# A nanobody against a GNAT family acetyltransferase

An arginine on one helix of the target, a GNAT family acetyltransferase from Bacteroidota, lies among aspartates from the starting nanobody's CDR1 and CDR3 loops. All structures and binding outcomes here are computed, and none has been measured.

Target: MSGKRLDTERLYLLPTTLEDAEFFMRLVNTPKWLRYIGDRNIKTVDDAKGYIEHRVLSQYKRLGYSSFTIIRKSDHEKLGVCGIYEREGLDSKDIGFAFLPEFEGQGFGYEAASALRDAAFKEFGLSELLAITSQSNLGSQKLLLKLGMQPQGKIVLPNETEELFLFSLSR

Starting nanobody: QLQLVESGGGLVQAGGSMRLSCAASGTNDIDIMGWHRQAPGKQRELVAKIAARYTYYDDSVKGRFTISRDNTKNTVYLQMNSLKVEDTAVYYCAATLDIPRSRQYWGQGTQVTVSS

Co-folded model of the target and the binder:
């Protein structure tokens, strides 16, 4: 799939493909992913390919956007993933992001997420953007506030029991 | 709420075949579906799983069992051929959802008994 690329000062945001499966497997098994997002039962590269095909590529085909692999321009290193997602239990699309630990604290999160937020309104035709995050994930909450998103209280998603913080932004 | 309902179990002669089905309801967010089994006095073990078109099989069932998934019916199947007495177990459907704080979700199980 050769979907639309987004560019920032230091980053390419490339639509995630099956070629990212090994990187994706590594990312979803980091301590922060397991702690704040959960165990997706992705143990092998084939598991990651299945997830990418079922969720990422299927949504791209349907909506024209999904997950983007975040790549640093200077050395083409894959840093993380961000995306705009259709999620059961939410009335609008939500933004998410995750990085390998070694690339945190360098401003890459805001750089990638702000570009994706702008694309959501300007290119993907959204009128509202949501985000959900763990109450204990202070880093995510700070980033969402920096993006201009406003707290909207707590939500419990279908098939969950944990109350998550909900954030929103309208254009 | 997610519900996973297994069917198709029962008694079968060694060397025979059986097909298990698991229908999921209450969500469209299932990423991985699979089958586990638990023989008396043993731990539950993974038999097979499927994510999109990608499958995994335990070595003890490779070449004999086939997992498949029908997304239009939200159903996963386990075709079991050349059954052996050691395949006797309660078979559980499992699903992993694409949601925050995801975990595995389980059906109630269906008994498969293979007689010699």
């Amino acid at each position: 799939m050769s979907g639309k690329r987004l560019d920032t000062e230091r980053l390419y945001l490339l639509p995630t493909t099956l070629e990212d499966a090994e990187f994706f497997m590594r990312l979803v098994n980091t301590p922060k992913w397991l702690r704040y997002i959960g165990d997706r039962n992705i143990k092998t590269v084939d598991d990651a390919k299945g997830y990418i095909e079922h969720r990422v590529l299927s949504q791209y085909k349907r909506l024209g956007y999904s997950s983007f692999t975040i790549i640093r321009k200077s050395d083409h290193e894959k840093l993380g993933v961000c995306g705009i997602y259709e999620r059961e239990g939410l009335d609008s699309k939500d933004i998410g992001f995750a990085f390998l630990p070694e690339f945190e604290g360098q401003g890459f999160g805001y750089e990638a997420a702000s570009a994706l937020r702008d694309a959501a309104f300007k290119e993907f035709g959204l009128s509202e953007l949501l985000a959900i995050t763990s109450q204990s994930n202070l880093g995510s909450q700070k980033l969402l506030l920096k993006l201009g998103m406003q707290p909207q209280g707590k939500i419990v998603l279908p098939n969950e029991t944990e109350e998550l913080f909900l954030f929103s932004l309208s254009r | 709420q997610l519900q996973l309902v297994e069917s198709g179990g029962g008694l079968v002669q060694a060397g025979g075949s059986m097909r298990l089905s698991c229908a999921a309801s209450g969500t469209n967010d299932i990423d991985i579906m699979g089958w586990h089994r638990q023989a008396p006095g043993k731990q539950r073990e993974l038999v097979a799983k499927i994510a999109a078109r990608y499958t995994y099989y335990d070595d003890s069932v490779k070449g004999r069992f086939t997992i498949s998934r029908d997304n239009t019916k939200n159903t996963v199947y386990l075709q079991m051929n050349s059954l052996k007495v050691e395949d006797t177990a309660v078979y559980y459907c499992a699903a992993t959802l694409d949601i925050p704080r995801s975990r595995q979700y389980w059906g109630q199980g269906t008994q498969v008994t293979v007689s010699s």

Numbering runs sequentially along each chain, not by an antibody scheme. Mutations always refer to the binder.

## CDR3 and the target's acidic loop

With I99E, predicted association with the target deteriorates sharply. Binder Ile99 rests against target Glu160, and its backbone hydrogen-bonds to target Arg40. The candidate cannot be placed reliably, perhaps because the new carboxylate repels Glu160.

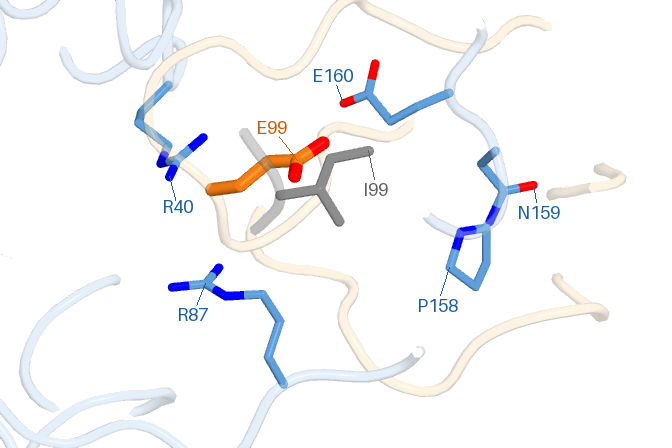
I99E overlaid on the earlier pose near target Arg40 and Glu160, with the old side chain gray, the new orange and target residues blue. Only one of the repeated predictions is pictured each time, with dashes for its possible hydrogen bonds; the discussion ignores those that don't recur across predictions.

The modelled effect of N28E, Y54N, I99M and Y105P on binding is strongly negative. The original residues span the site, from binder Asn28 at target Glu88 to binder Tyr54 against target Asp46, Lys49 and Gly50. No dependable pose emerges, and no single mutation can be blamed.

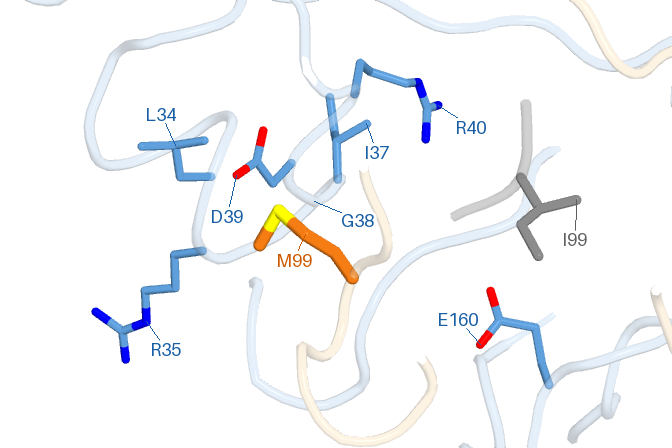
I99M overlaid on the earlier pose near target Arg40 and Glu160.

The binder with R101N is predicted to fall far short of the best design so far, still the starting one. Binder Arg101 forms a salt bridge with target Glu162 and hydrogen-bonds to the backbone of target Arg35. Asparagine is probably too short to reach these partners.

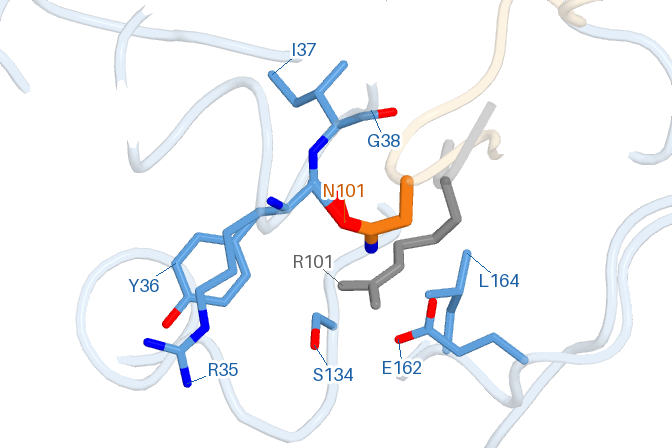
R101N with target Arg35, Ile37 and Glu162.

I99S is expected to improve binding. Serine keeps the backbone bond to target Arg40 and hydrogen-bonds to target Glu160, which isoleucine only leaned against. A neutral donor plausibly suits this carboxylate better than a hydrocarbon or another acid does. I99S is carried forward.

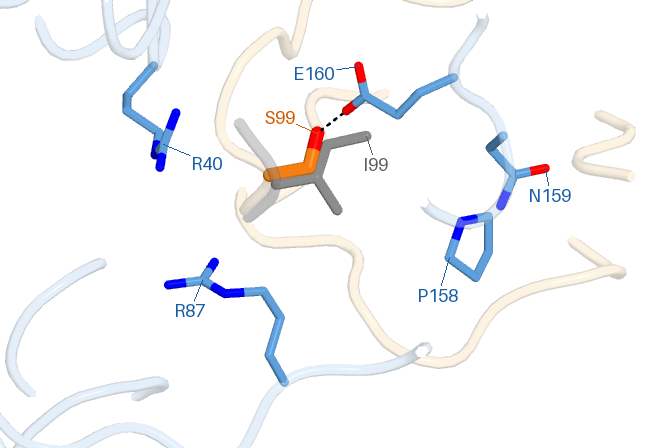
I99S with target Arg40, Arg87 and Glu160.

## The helix face and the hydrophobic patch

Bottom line on R53S with P100Y: much poorer predicted binding. Binder Arg53 in CDR2 pairs with target Glu53, while binder Pro100 covers a hydrophobic patch of target Ile132, Leu157 and Leu164. The candidate has no trustworthy placement to show which change matters.

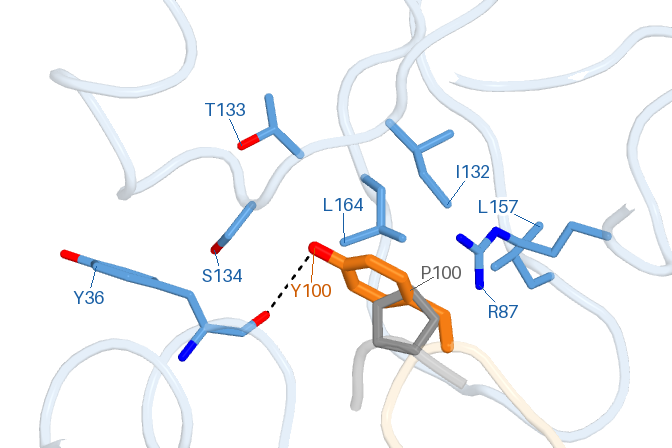
P100Y with target Ile132, Leu157 and Leu164.

With D29N and T96N, modelled association deteriorates greatly. Binder Asp29 forms a salt bridge with target Arg55, the helix arginine, and binder Thr96 sits against target Arg40 and Asn41. Either disturbance could contribute, but the new contacts are unresolved.

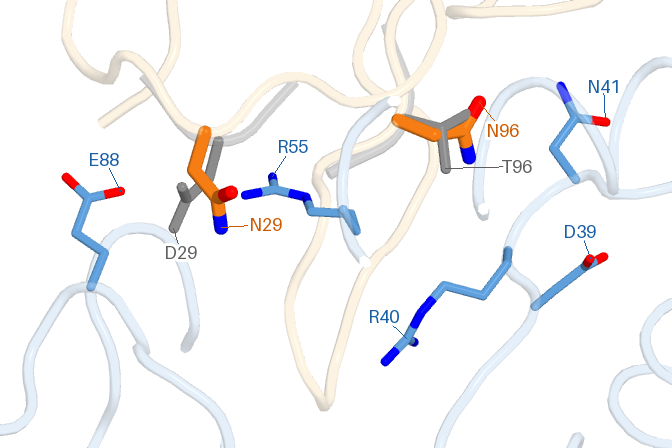
D29N and T96N overlaid on the earlier pose near target Arg40, Asn41, Arg55 and Glu88.

The computed effect of D31Y, D98I, R101W and S102Y is heavily negative. These mutations remove the charges that pair with target Arg40, Arg55 and Glu162, and add bulk where binder Ser102 only grazes the surface. Lost charge pairing and crowding may both explain why no clear pose forms.

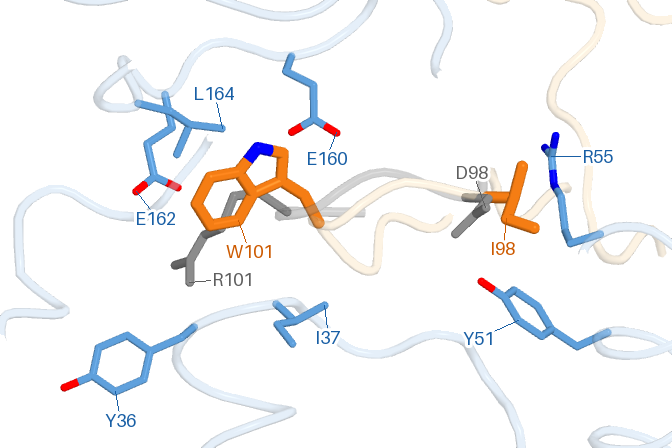
R101W and D98I overlaid on the earlier pose near target Tyr51, Arg55 and Glu162.

The binder with I32W, A52D, R53K and Y105S is predicted to underperform the best design so far by a wide margin. Tryptophan may crowd target Asn41, which binder Ile32 touches, and aspartate at binder position 52 may repel the adjacent target Glu53. With the pose uncertain and the mutations combined, both remain guesses.

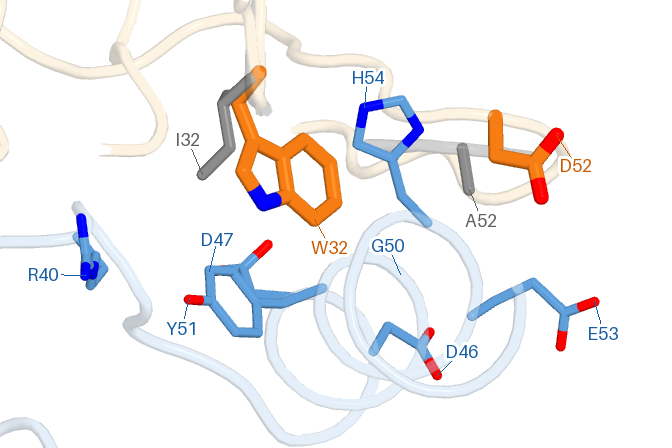
I32W and A52D with target Arg40, Gly50 and Glu53.

D29N, A51L, D98N and P100Y together are expected to improve binding. Binder Asn29 hydrogen-bonds to target Arg55 and Glu88, removing a close approach of like charges at Glu88. Binder Leu51 extends alanine's contact with target Gly50 to Tyr51 and His54. Binder Asn98 gives up its salt bridges but hydrogen-bonds to target Arg40 and Tyr51, and binder Tyr100 lies against target Arg87, Ile132 and Leu164.

Wider packing and less repulsion may outweigh the lost charge pairs. All four mutations are carried forward. D29N and P100Y each appear in an earlier, much weaker candidate, so a group's result is no verdict on its members.

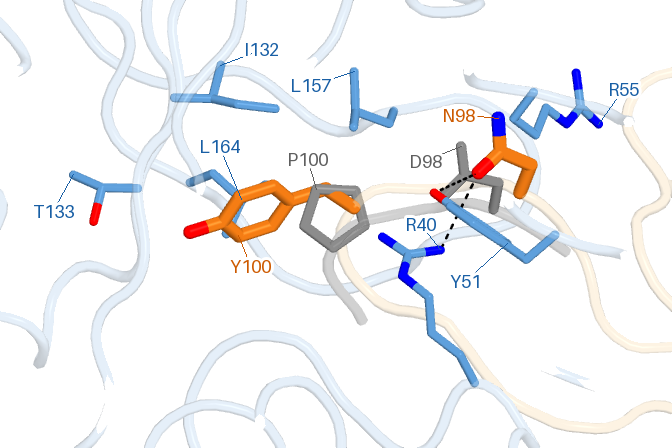
P100Y and D98N with target Arg40, Tyr51, Arg55, Ile132 and Leu164.

## Around target Asn159 and Glu162

Bottom line on Y105A: predicted binding is about the same. The hydrogen bond from binder Tyr105 to the backbone of target Asn159 disappears, while binder Ser102 gains one to the backbone of target Asp39. The tyrosine seems dispensable here, but the mutation is not kept.

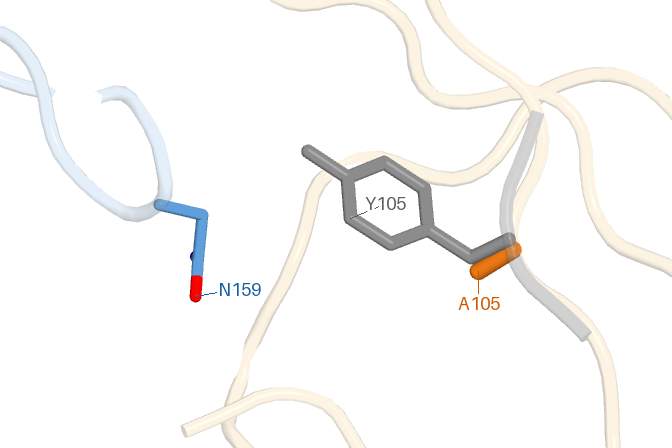
Y105A with target Asn159.

With L97I, modelled association seems to hold. Either isomer touches target Asn159, and a new hydrogen bond from binder Tyr100 to the backbone of target Ser134 brings no clear gain. The best design so far stands.

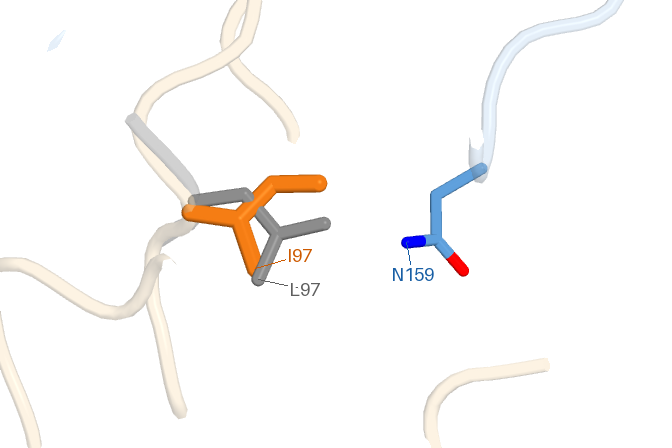
L97I with target Asn159.

The predicted effect of R101Y is roughly neutral. Tyrosine loses the salt bridge to target Glu162 and the bonds to the backbone of target Arg35 and Tyr36. It instead hydrogen-bonds to Glu162 and adds packing against target Glu160 and Leu164. Given R101N, reach may matter more than charge. Binder Arg101 stays.

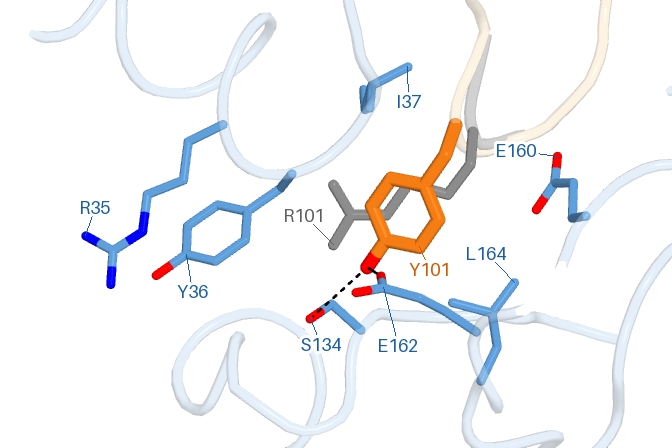
R101Y with target Tyr36, Glu160, Glu162 and Leu164.

The binder with Y56N and L97I roughly matches the best design so far in predicted binding. Binder Asn56 brushes target Thr44 and Asp47, whereas tyrosine had no lasting contact, and binder Ile97 still meets target Asn159. Hydrogen bonds elsewhere are both gained and lost. Neither mutation is adopted from this candidate.

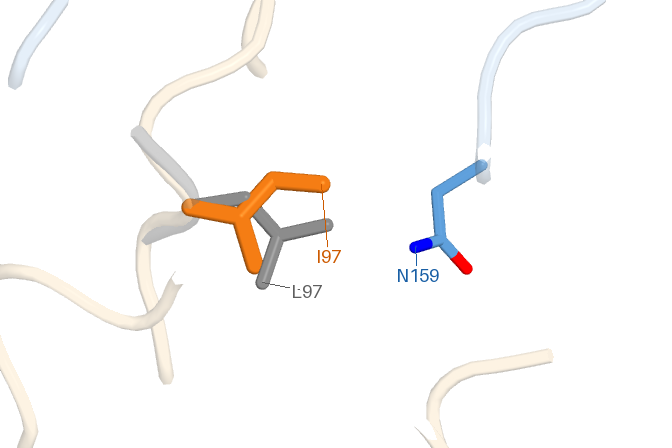
L97I beside target Asn159.

## Target Arg55 and the surrounding site

N28D, N29D, R53S and Y100P are expected to weaken binding. Binder Asp29 regains its salt bridge with target Arg55, but it and Asp28 put negative charge near target Glu88. Binder Ser53 offers target Glu53 a hydrogen bond in place of a salt bridge, and binder Pro100 touches target Leu157 instead of Leu164. Any of these could contribute, and the candidate is dropped.

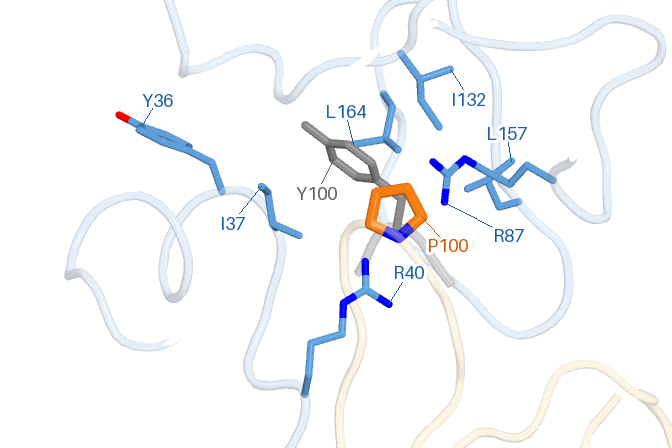
Y100P with target Arg87, Ile132, Leu157 and Leu164.

Bottom line on L97I with N98Y: improved predicted binding. Binder Tyr98 lies against target Arg40 and Tyr51 as well as Arg55, asparagine's only packing partner, and hydrogen-bonds to the Arg40 backbone. Binder Asp31 gains contact with target His54, while binder Ile97 has no stable partner. Since L97I alone is neutral, the aromatic ring probably drives the gain. Both mutations are carried forward.

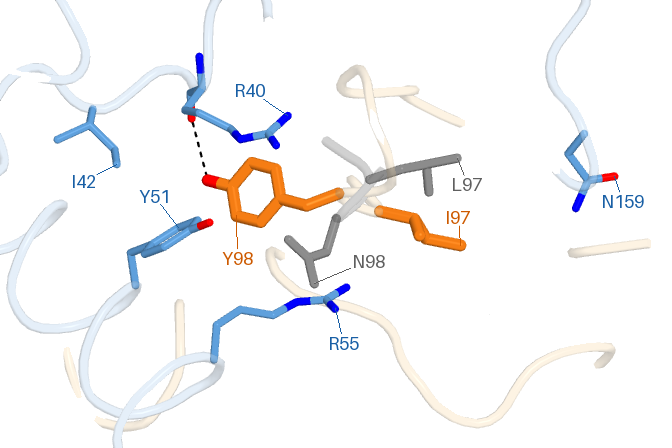
N98Y and L97I with target Arg40, Tyr51, Arg55 and Asn159.

With Y98N and R103K, computed association deteriorates. Binder Asn98 hydrogen-bonds to target Arg40 and Tyr51 but lacks the ring's broad packing. Binder Lys103 only skims target Asn159, losing arginine's hydrogen bond to its backbone. This fits a preference for Tyr98, although R103K may share the cost. Neither is kept.

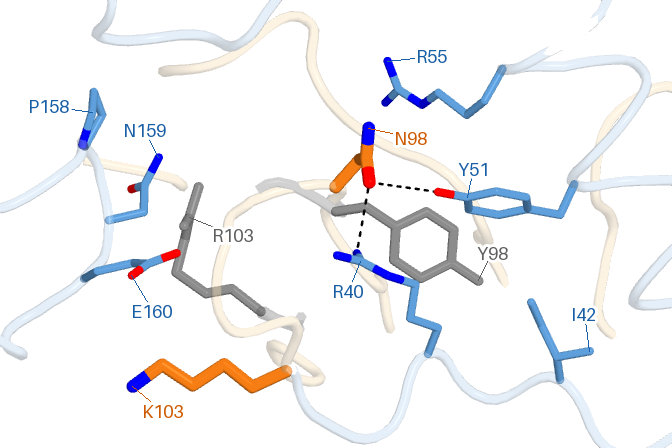
Y98N and R103K with target Arg40, Tyr51, Arg55 and Asn159.

## The whole interface

The best design overall carries D29N, A51L, L97I, D98Y, I99S and P100Y. It is predicted to bind far better than the start, with moderate confidence in the modelled interface.

Final nanobody: QLQLVESGGGLVQAGGSMRLSCAASGTNNIDIMGWHRQAPGKQRELVAKILARYTYYDDSVKGRFTISRDNTKNTVYLQMNSLKVEDTAVYYCAATIYSYRSRQYWGQGTQVTVSS

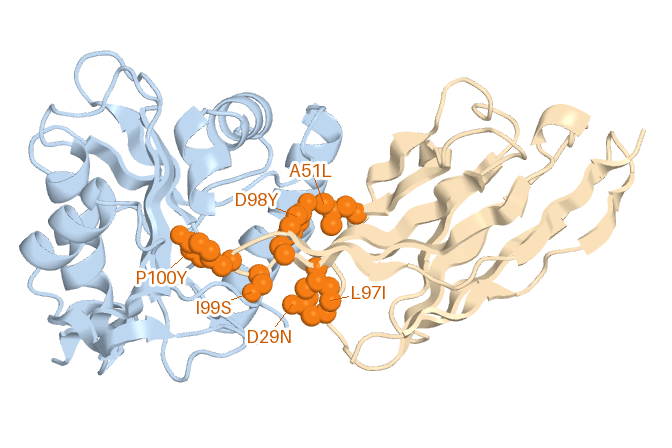
The final complex, with the target pale blue, the binder pale orange and side chains that differ from the start as orange spheres.

The predictions favor a CDR3 with tyrosine at 98 against target Arg40, Tyr51 and Arg55, a small hydrogen-bond donor at 99 for target Glu160, and a long polar side chain at 101, arginine or tyrosine, for target Glu162. Binder Tyr100 on the hydrophobic patch, Leu51 on the helix and neutral Asn29 are supported only as a group.

Binder Asp31, Lys49 and Arg53 complement target Arg55, Asp47 and Glu53, respectively, while binder Tyr54 covers the helix and binder Arg103 holds target Asn159. None of these is tested alone. Binder positions 56, 97 and 105 tolerate at least some change.

The predictions argue against an acid at 99 or a short side chain at 101 and, less directly, against acids near target Glu88 or replacing several charged contacts at once with bulky, uncharged residues.